The target is a TetR family transcriptional regulator from Microbacterium.

Target sequence: MASSSDALNAHTESRARIAAYLERPREATSGCRIGRLTADPFVAADEELSASVARYFLDLIGLVADVFEEQGLDGGVARDRATAAVAVIQGGYVLSRATGDEEMMRAAVRGFLGLVDAPQRPEGDS

Starting minibinder: GGDEEDEEKRRERERLERELKEAIFEFWSQARVIQQIQRKILKVLKRADPDDPKSKEEIEKLEEEADKSEDKLFRALKRIMDIKEKLRELER

Predicted starting complex, target first:
């Protein structure tokens, strides 16, 4: 049976591994070439190409979700967090490219990690 | 005549359709290669000290491999676009 110290250590390791993935250096101002295909009119109009791009992102989300699951998160929670993590990276690429500022990516990642670390608020608090 | 022209158009269309299927497969295949490189990066990050120079070098090499596959993916996309234009011209 894991102790409170063991459970805290496992959570800390999981958070550190996800942070390392998200904080990995990227050429963010160039944007994500594959990510831009989601808005490419030629790709969007072609069922086979759009399905390939969709599969790419679904599989990527699955890979990231596997990391969360290996760290002990329930499968549904792991997939939601993986979806959010991938969305944050794609959004970071969009904002960094649009502004020419790689800090946009870093800020988006910091914001996401801050939300993941935040205590859950009770429902109904207004 | 007209029969020979129709048969030439049929053969050309069939050739272009085969090439299109090959180009779409290449597009999909390179997207899959890039995704598998992401799996390898995640594997390195799970096992490595974030400050380990060998892990950083390994990730850099994986990123270079991903860049090469992206180039192939976009070349396949351009080929798909060219083939589809030629198919539209045959329908003219």
């Amino acid at each position: 049976m894991a102790s409170s110290s063991d459970a805290l250590n496992a959570h800390t390791e999981s958070r550190a591994r996800i942070a390392a993935y998200l904080e990995r250096p990227r050429e963010a101002t160039s944007g994500c070439r594959i990510g831009r295909l989601t808005a490419d009119p030629f790709v969007a109009a072609d069922e086979e190409l759009s399905a390939s791009v969709a599969r790419y992102f679904l599989d990527l989300i699955g890979l990231v979700a596997d990391v969360f699951e290996e760290q002990g998160l329930d499968g549904g929670v792991a997939r939601d967090r993986a979806t959010a993590a991938v969305a944050v990276i794609q959004g970071g690429y969009v904002l960094s490219r649009a502004t020419g500022d790689e800090e946009m990516m870093r800020a988006a990642v910091r914001g996401f990690l801050g939300l993941v670390d935040a205590p859950q608020r009770p429902e109904g608090d207004s | 005549g007209g029969d020979e022209e129709d048969e030439e158009k049929r053969r050309e269309r069939e050739r272009l359709e085969r090439e299109l299927k090959e180009a779409i497969f290449e597009f999909w295949s390179q997207a899959r290669v890039i995704q598998q490189i992401q799996r390898k990066i995640l594997k390195v990050l799970k096992r490595a000290d974030p400050d380990d120079p060998k892990s950083k070098e390994e990730i850099e090499k994986l990123e270079e491999e991903a860049d090469k596959s992206e180039d192939k993916l976009f070349r396949a996309l351009k080929r798909i676009m060219d083939i589809k234009e030629k198919l539209r011209e045959l329908e003219r």

All structures and effects described here come from a prediction model, not from measurement, and real binding may differ.

The first mutant carries Q35R and I41Y, and its predicted binding is much weaker than the start's. The binder's Q35 lies against the target's Y56, D59 and L63. Arginine forms a salt bridge with D59 but leaves the other two and comes near the positive R55. The new Y41 adds a hydrogen bond to the target's R24, so position 35 seems the likelier culprit.

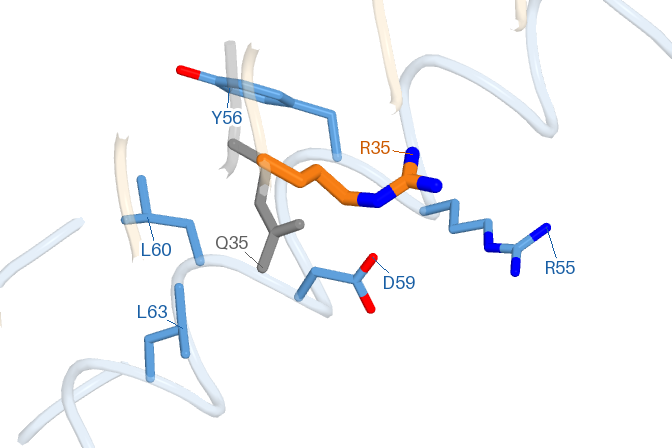
Q35R beside the target's R55, Y56, D59 and L63, with the old side chain gray, the new one orange and target residues blue. These views use one predicted model apiece and draw its polar contacts as dashes; the text goes by what most predictions agree on, which may be fewer bonds.

With E63Q, I80L and K84R, the binder is far less likely to bind, by the model. Its salt bridge from position 63 to the target's R24 becomes a neutral hydrogen bond. R84 still pairs with the target's D46, but both it and L80 come off the target's F42. Either loss could matter.

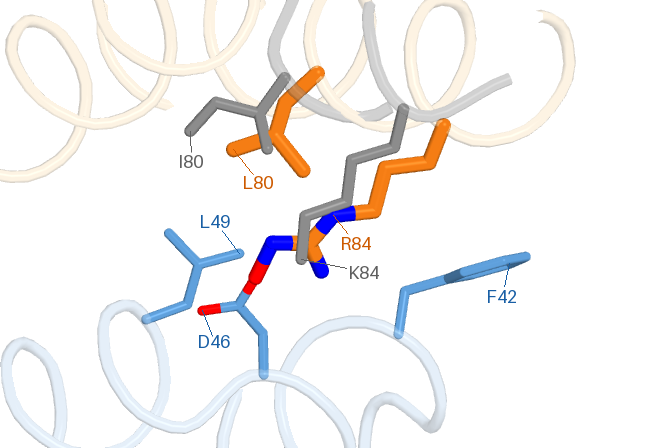
K84R and I80L with the target's F42, D46 and L49.

Q35M, L45D and M81Y leave predicted binding about where it was. M35 covers the same target residues as glutamine, and Y81 still rests on the target's F42. D45 keeps the target's A20 but gives up Y21 and a backbone hydrogen bond to R17, with no net cost apparent.

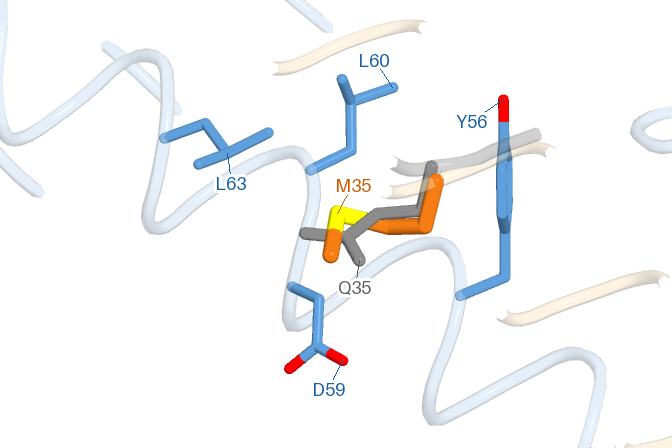
Q35M against the target's Y56, D59, L60 and L63.

Predicted binding also holds steady with F27W, L42V and K46W. Tryptophan at 27 retains the target's L37 and L49, loses V53 and hydrogen-bonds to S52. The shorter V42 no longer reaches the target's L63, while W46 trades a salt bridge with the target's E70 for packing on L63 and V67. These changes may offset one another.

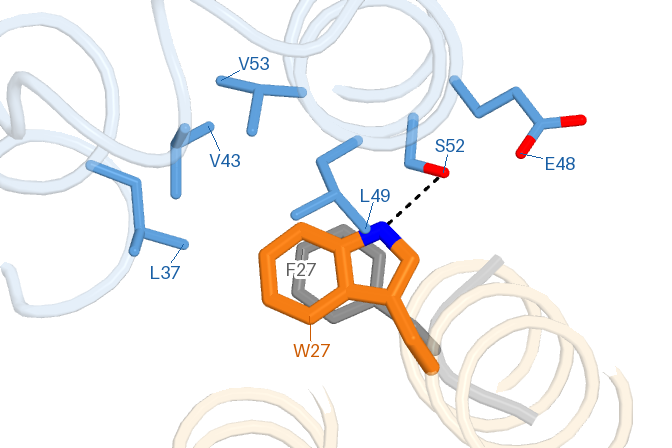
F27W among the target's L37, L49, S52 and V53.

Combining F27I, Q35L and K84I gives weaker predicted binding. Where the binder's F27 spans the target's L37, L49, S52 and V53, isoleucine reaches only L49. I84 stays on the target's F42 but cannot pair with D46. L35 keeps its neighbors and adds the target's L60, which points suspicion at the other two swaps.

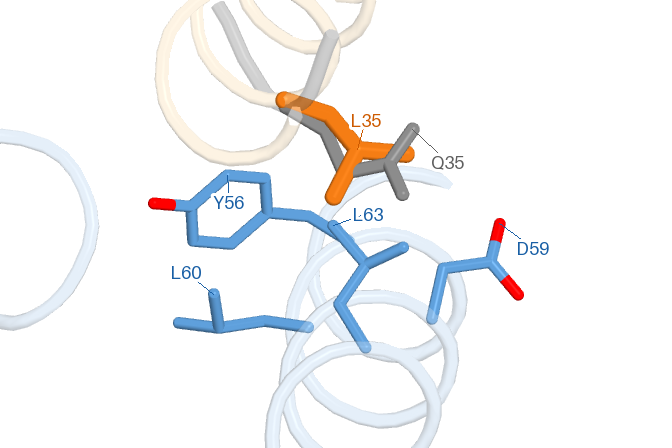
Q35L with the target's Y56, D59, L60 and L63.

The mutant with F27Y, R39V and I80V is much less likely to bind, by the model. Y27 hydrogen-bonds to the backbone of the target's L49 but loses L37 and V53, perhaps because accommodating the hydroxyl draws the ring off this greasy patch. V39 still meets the target's L63, and V80 keeps F42 while losing L49.

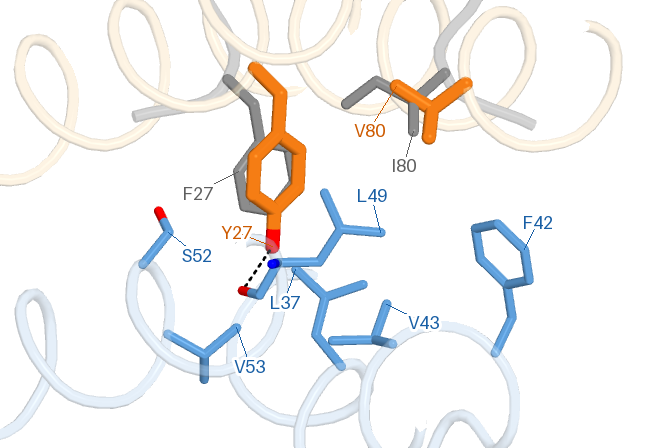
F27Y and I80V near the target's L37, F42, L49 and V53.

F74T with I80T weakens predicted binding sharply. The binder's F74 lies across the target's R33 and L37, whereas threonine only grazes R33. T80 leaves the target's F42, and the binder's F27 also slips off L49 and V53. Small polar side chains probably cover this largely nonpolar surface poorly.

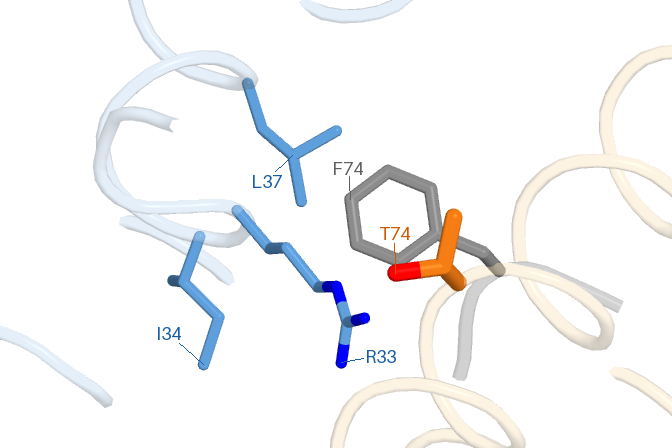
F74T beside the target's R33, I34 and L37.

R47K, F74Y and I80V together give stronger predicted binding, and all three go into a new baseline. Y74 keeps the ring on the target's L37 and adds hydrogen bonds to R36 and the backbone of R33. That is a plausible source of the gain, though it is not isolated. K47 makes no lasting contact, and V80 sits on the target's F42. Since I80V appears here too, it is unlikely to explain the earlier drop with F27Y on its own.

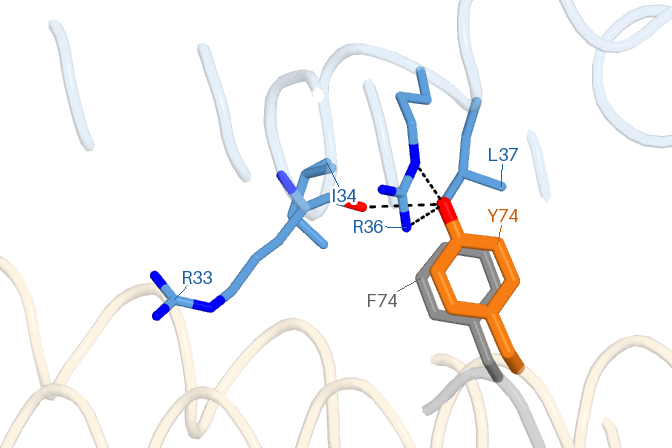
F74Y with the target's R33, R36 and L37.

Adding A31L and L45Y makes the binder more likely to bind, by the model, and both swaps join the baseline. A31 scarcely reaches the target, but leucine fills the space among the target's I34, S52, V53 and Y56. Y45 keeps the target's A20 and Y21 and extends to R24. Both presumably bury more surface, although their shares cannot be separated.

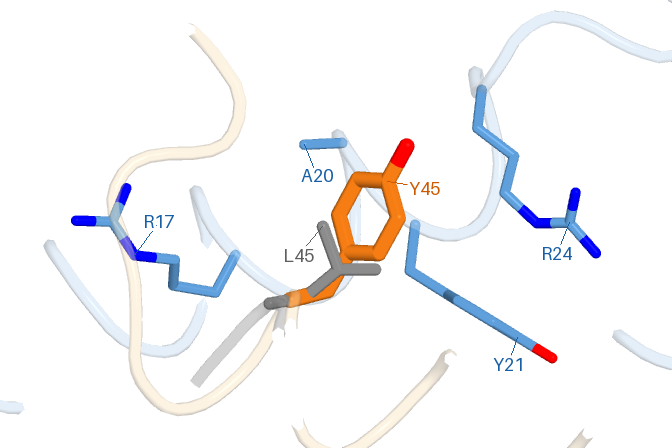
L45Y against the target's A20, Y21 and R24.

Predicted binding falls steeply with L42E, E63M and L73H. The binder adopts a different pose, in which H73 just brushes the target's R24. E42 abandons the target's Y21, L63 and V67, and M63 has no salt bridge to R24. A short acid may suit that hydrophobic patch badly, but the rearrangement makes blame hard to assign.

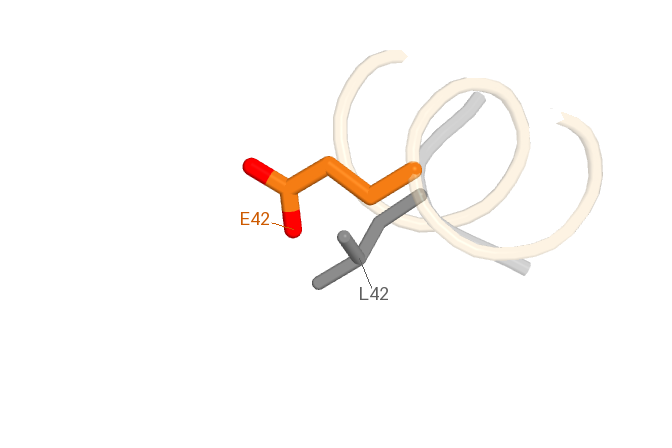
L42E, with the old binder laid onto the new pose and no target residue close enough to draw.

R39K, L42K and M81K make little difference to predicted binding. K42 preserves leucine's packing on the target's Y21, L63 and V67 and hydrogen-bonds to the L63 backbone. Charge as such is therefore tolerated here, probably because lysine has a long aliphatic stem. K39 stays on the target's L63, and K81 stays on F42 while pairing with D40.

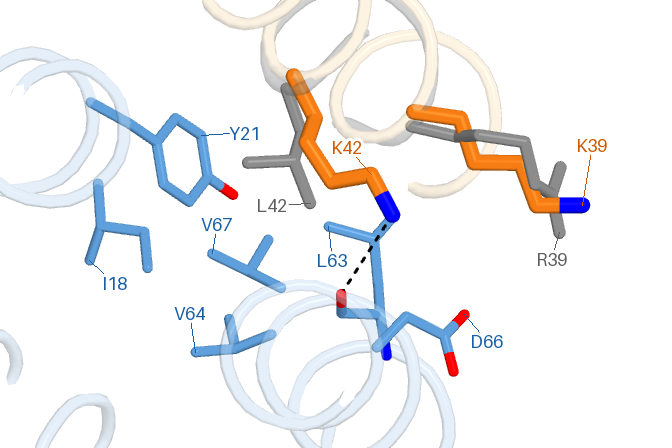
L42K and R39K with the target's Y21, L63 and V67.

The mutant carrying R32Q, Q35V and D67E is about as likely to bind as the baseline, by the model. Q32 gives up a salt bridge to the target's D59, and E67 a backbone hydrogen bond to the target's R33, so neither link looks essential. V35 packs against the target's Y56 and D59 as glutamine does.

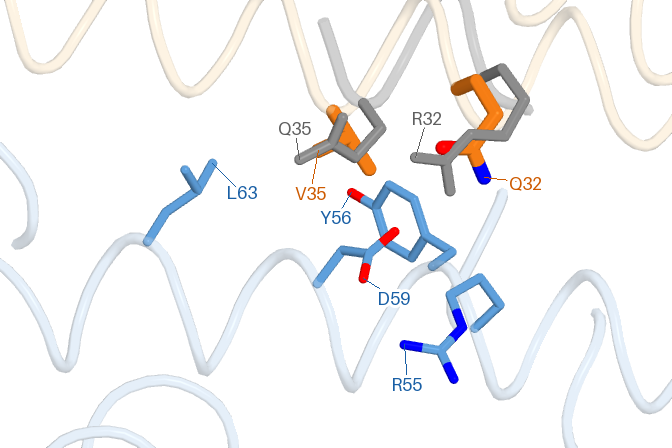
Q35V and R32Q near the target's R55, Y56 and D59.

For R32N, D49E and Y74M, predicted binding is again essentially unchanged. Neither N32 nor E49 holds a contact with the target. M74 loses the hydrogen bond to the backbone of the target's R33 but still covers R33 and L37. Given the threonine result, this suggests that enough bulk matters more at 74 than the hydroxyl does.

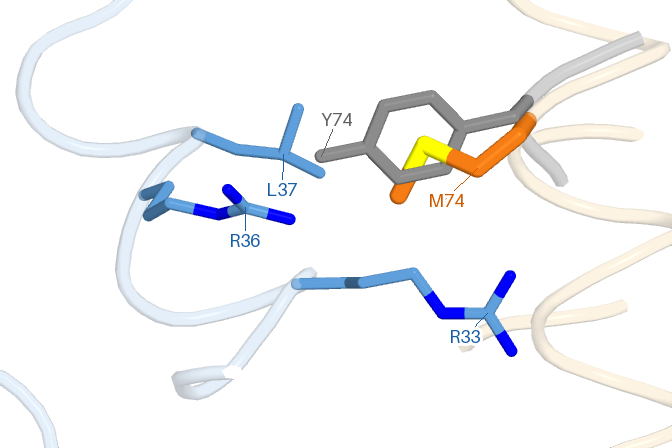
Y74M beside the target's R33, R36 and L37.

F27E, P50Q and K84M weaken predicted binding. The pose shifts, and E27 retains only the target's S52 while approaching the like-charged E48. The binder's L31 also comes off the target's I34 and V53, so the central packing seems to loosen. M84 touches the target's F42, D46 and L49 without a salt bridge, and Q50 makes no stable contact.

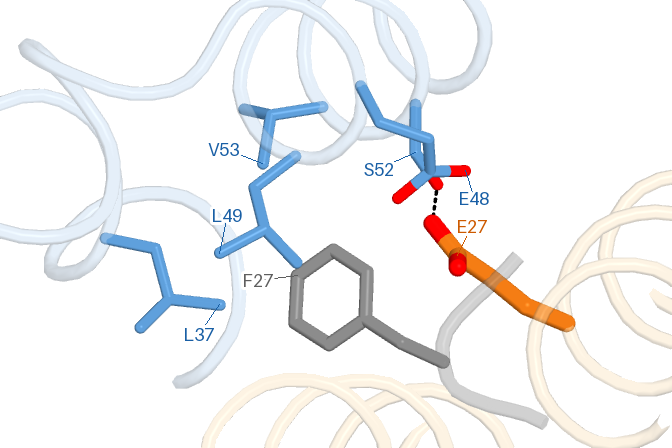
F27E among the target's L37, E48, L49, S52 and V53.

By the model, A48K, D67E and L77M leave the chance of binding much the same. Position 48 hydrogen-bonds to the target's R17 through the backbone, which lysine preserves. E67 again drifts from the target's R33. M77 keeps the target's F42 and exchanges V43 for L37, one hydrophobic neighbor for another.

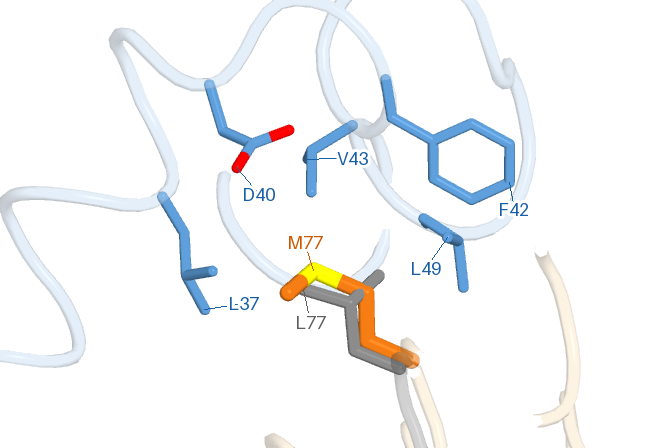
L77M with the target's L37, F42 and V43.

With L31K, Y45A and M81W, predicted binding is far weaker. No reliable pose emerges, so there are no new contacts to explain the result. From the baseline structure, I would suspect the charge placed among the target's I34, V53 and Y56, though the loss of the ring at 45 or the bulk of W81 could contribute.

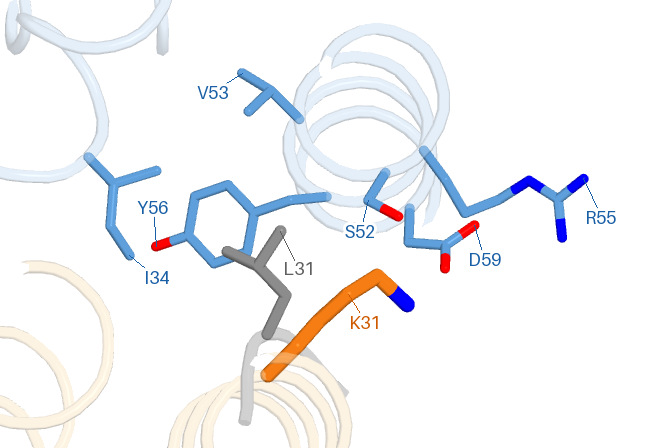
L31K with the target's I34, S52, V53 and Y56.

I24H and W28D have no clear effect on predicted binding. H24 keeps the target's E48 and L49 and hydrogen-bonds to D46. D28 gains a hydrogen bond to the target's S52 and a salt bridge to R55. Meanwhile the binder's R32 loses its pairing with the target's D59 and nears R55, which may cancel the benefit.

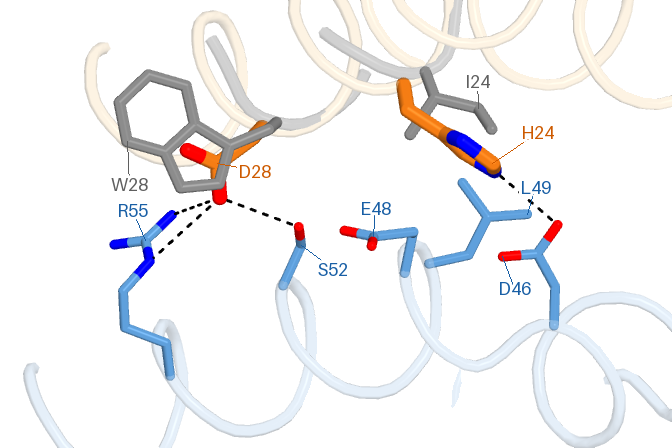
I24H and W28D near the target's D46, E48, S52 and R55.

The best design overall is the baseline carrying A31L, L45Y, R47K, F74Y and I80V. It has a confidently modelled interface and stronger predicted binding than the start.

Final sequence: GGDEEDEEKRRERERLERELKEAIFEFWSQLRVIQQIQRKILKVYKKADPDDPKSKEEIEKLEEEADKSEDKLYRALKRVMDIKEKLRELER

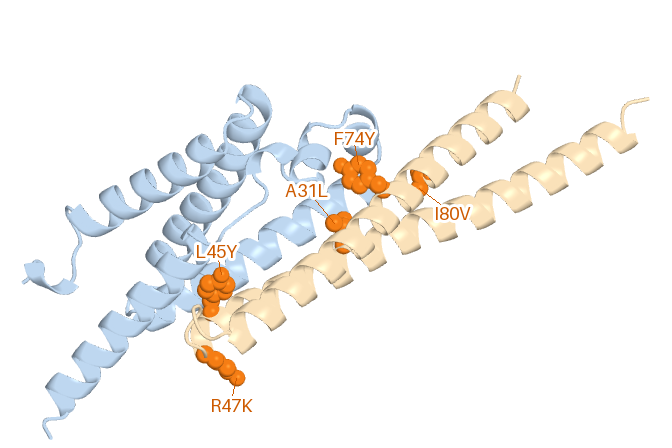
The final complex, with the target pale blue, the binder pale orange and the side chains that differ from the start as orange spheres.

The predictions favor broad hydrophobic coverage from both binder helices, with the caveat that every mutant combines swaps. On the first helix, they favor phenylalanine or tryptophan at 27, over the target's L37 and L49, and leucine at 31, against V53 and Y56. Position 42 accepts leucine, valine or lysine against the target's Y21, and tyrosine fits beside it at 45. On the second helix, 74 needs the bulk of tyrosine, phenylalanine or methionine over the target's R33 and L37, while hydrophobic residues at 77 and 80 cover F42.

The binder's E63 and K84, paired with the target's R24 and D46, look worth keeping, since every mutant replacing either has weaker predicted binding. Positions 32 and 67 are more forgiving. The predictions argue against isoleucine, tyrosine or glutamate at 27, lysine at 31, arginine at 35, glutamate at 42 and threonine at 74 and 80. A new hydrogen bond or salt bridge generally fails to improve predicted binding when it comes at the expense of packing.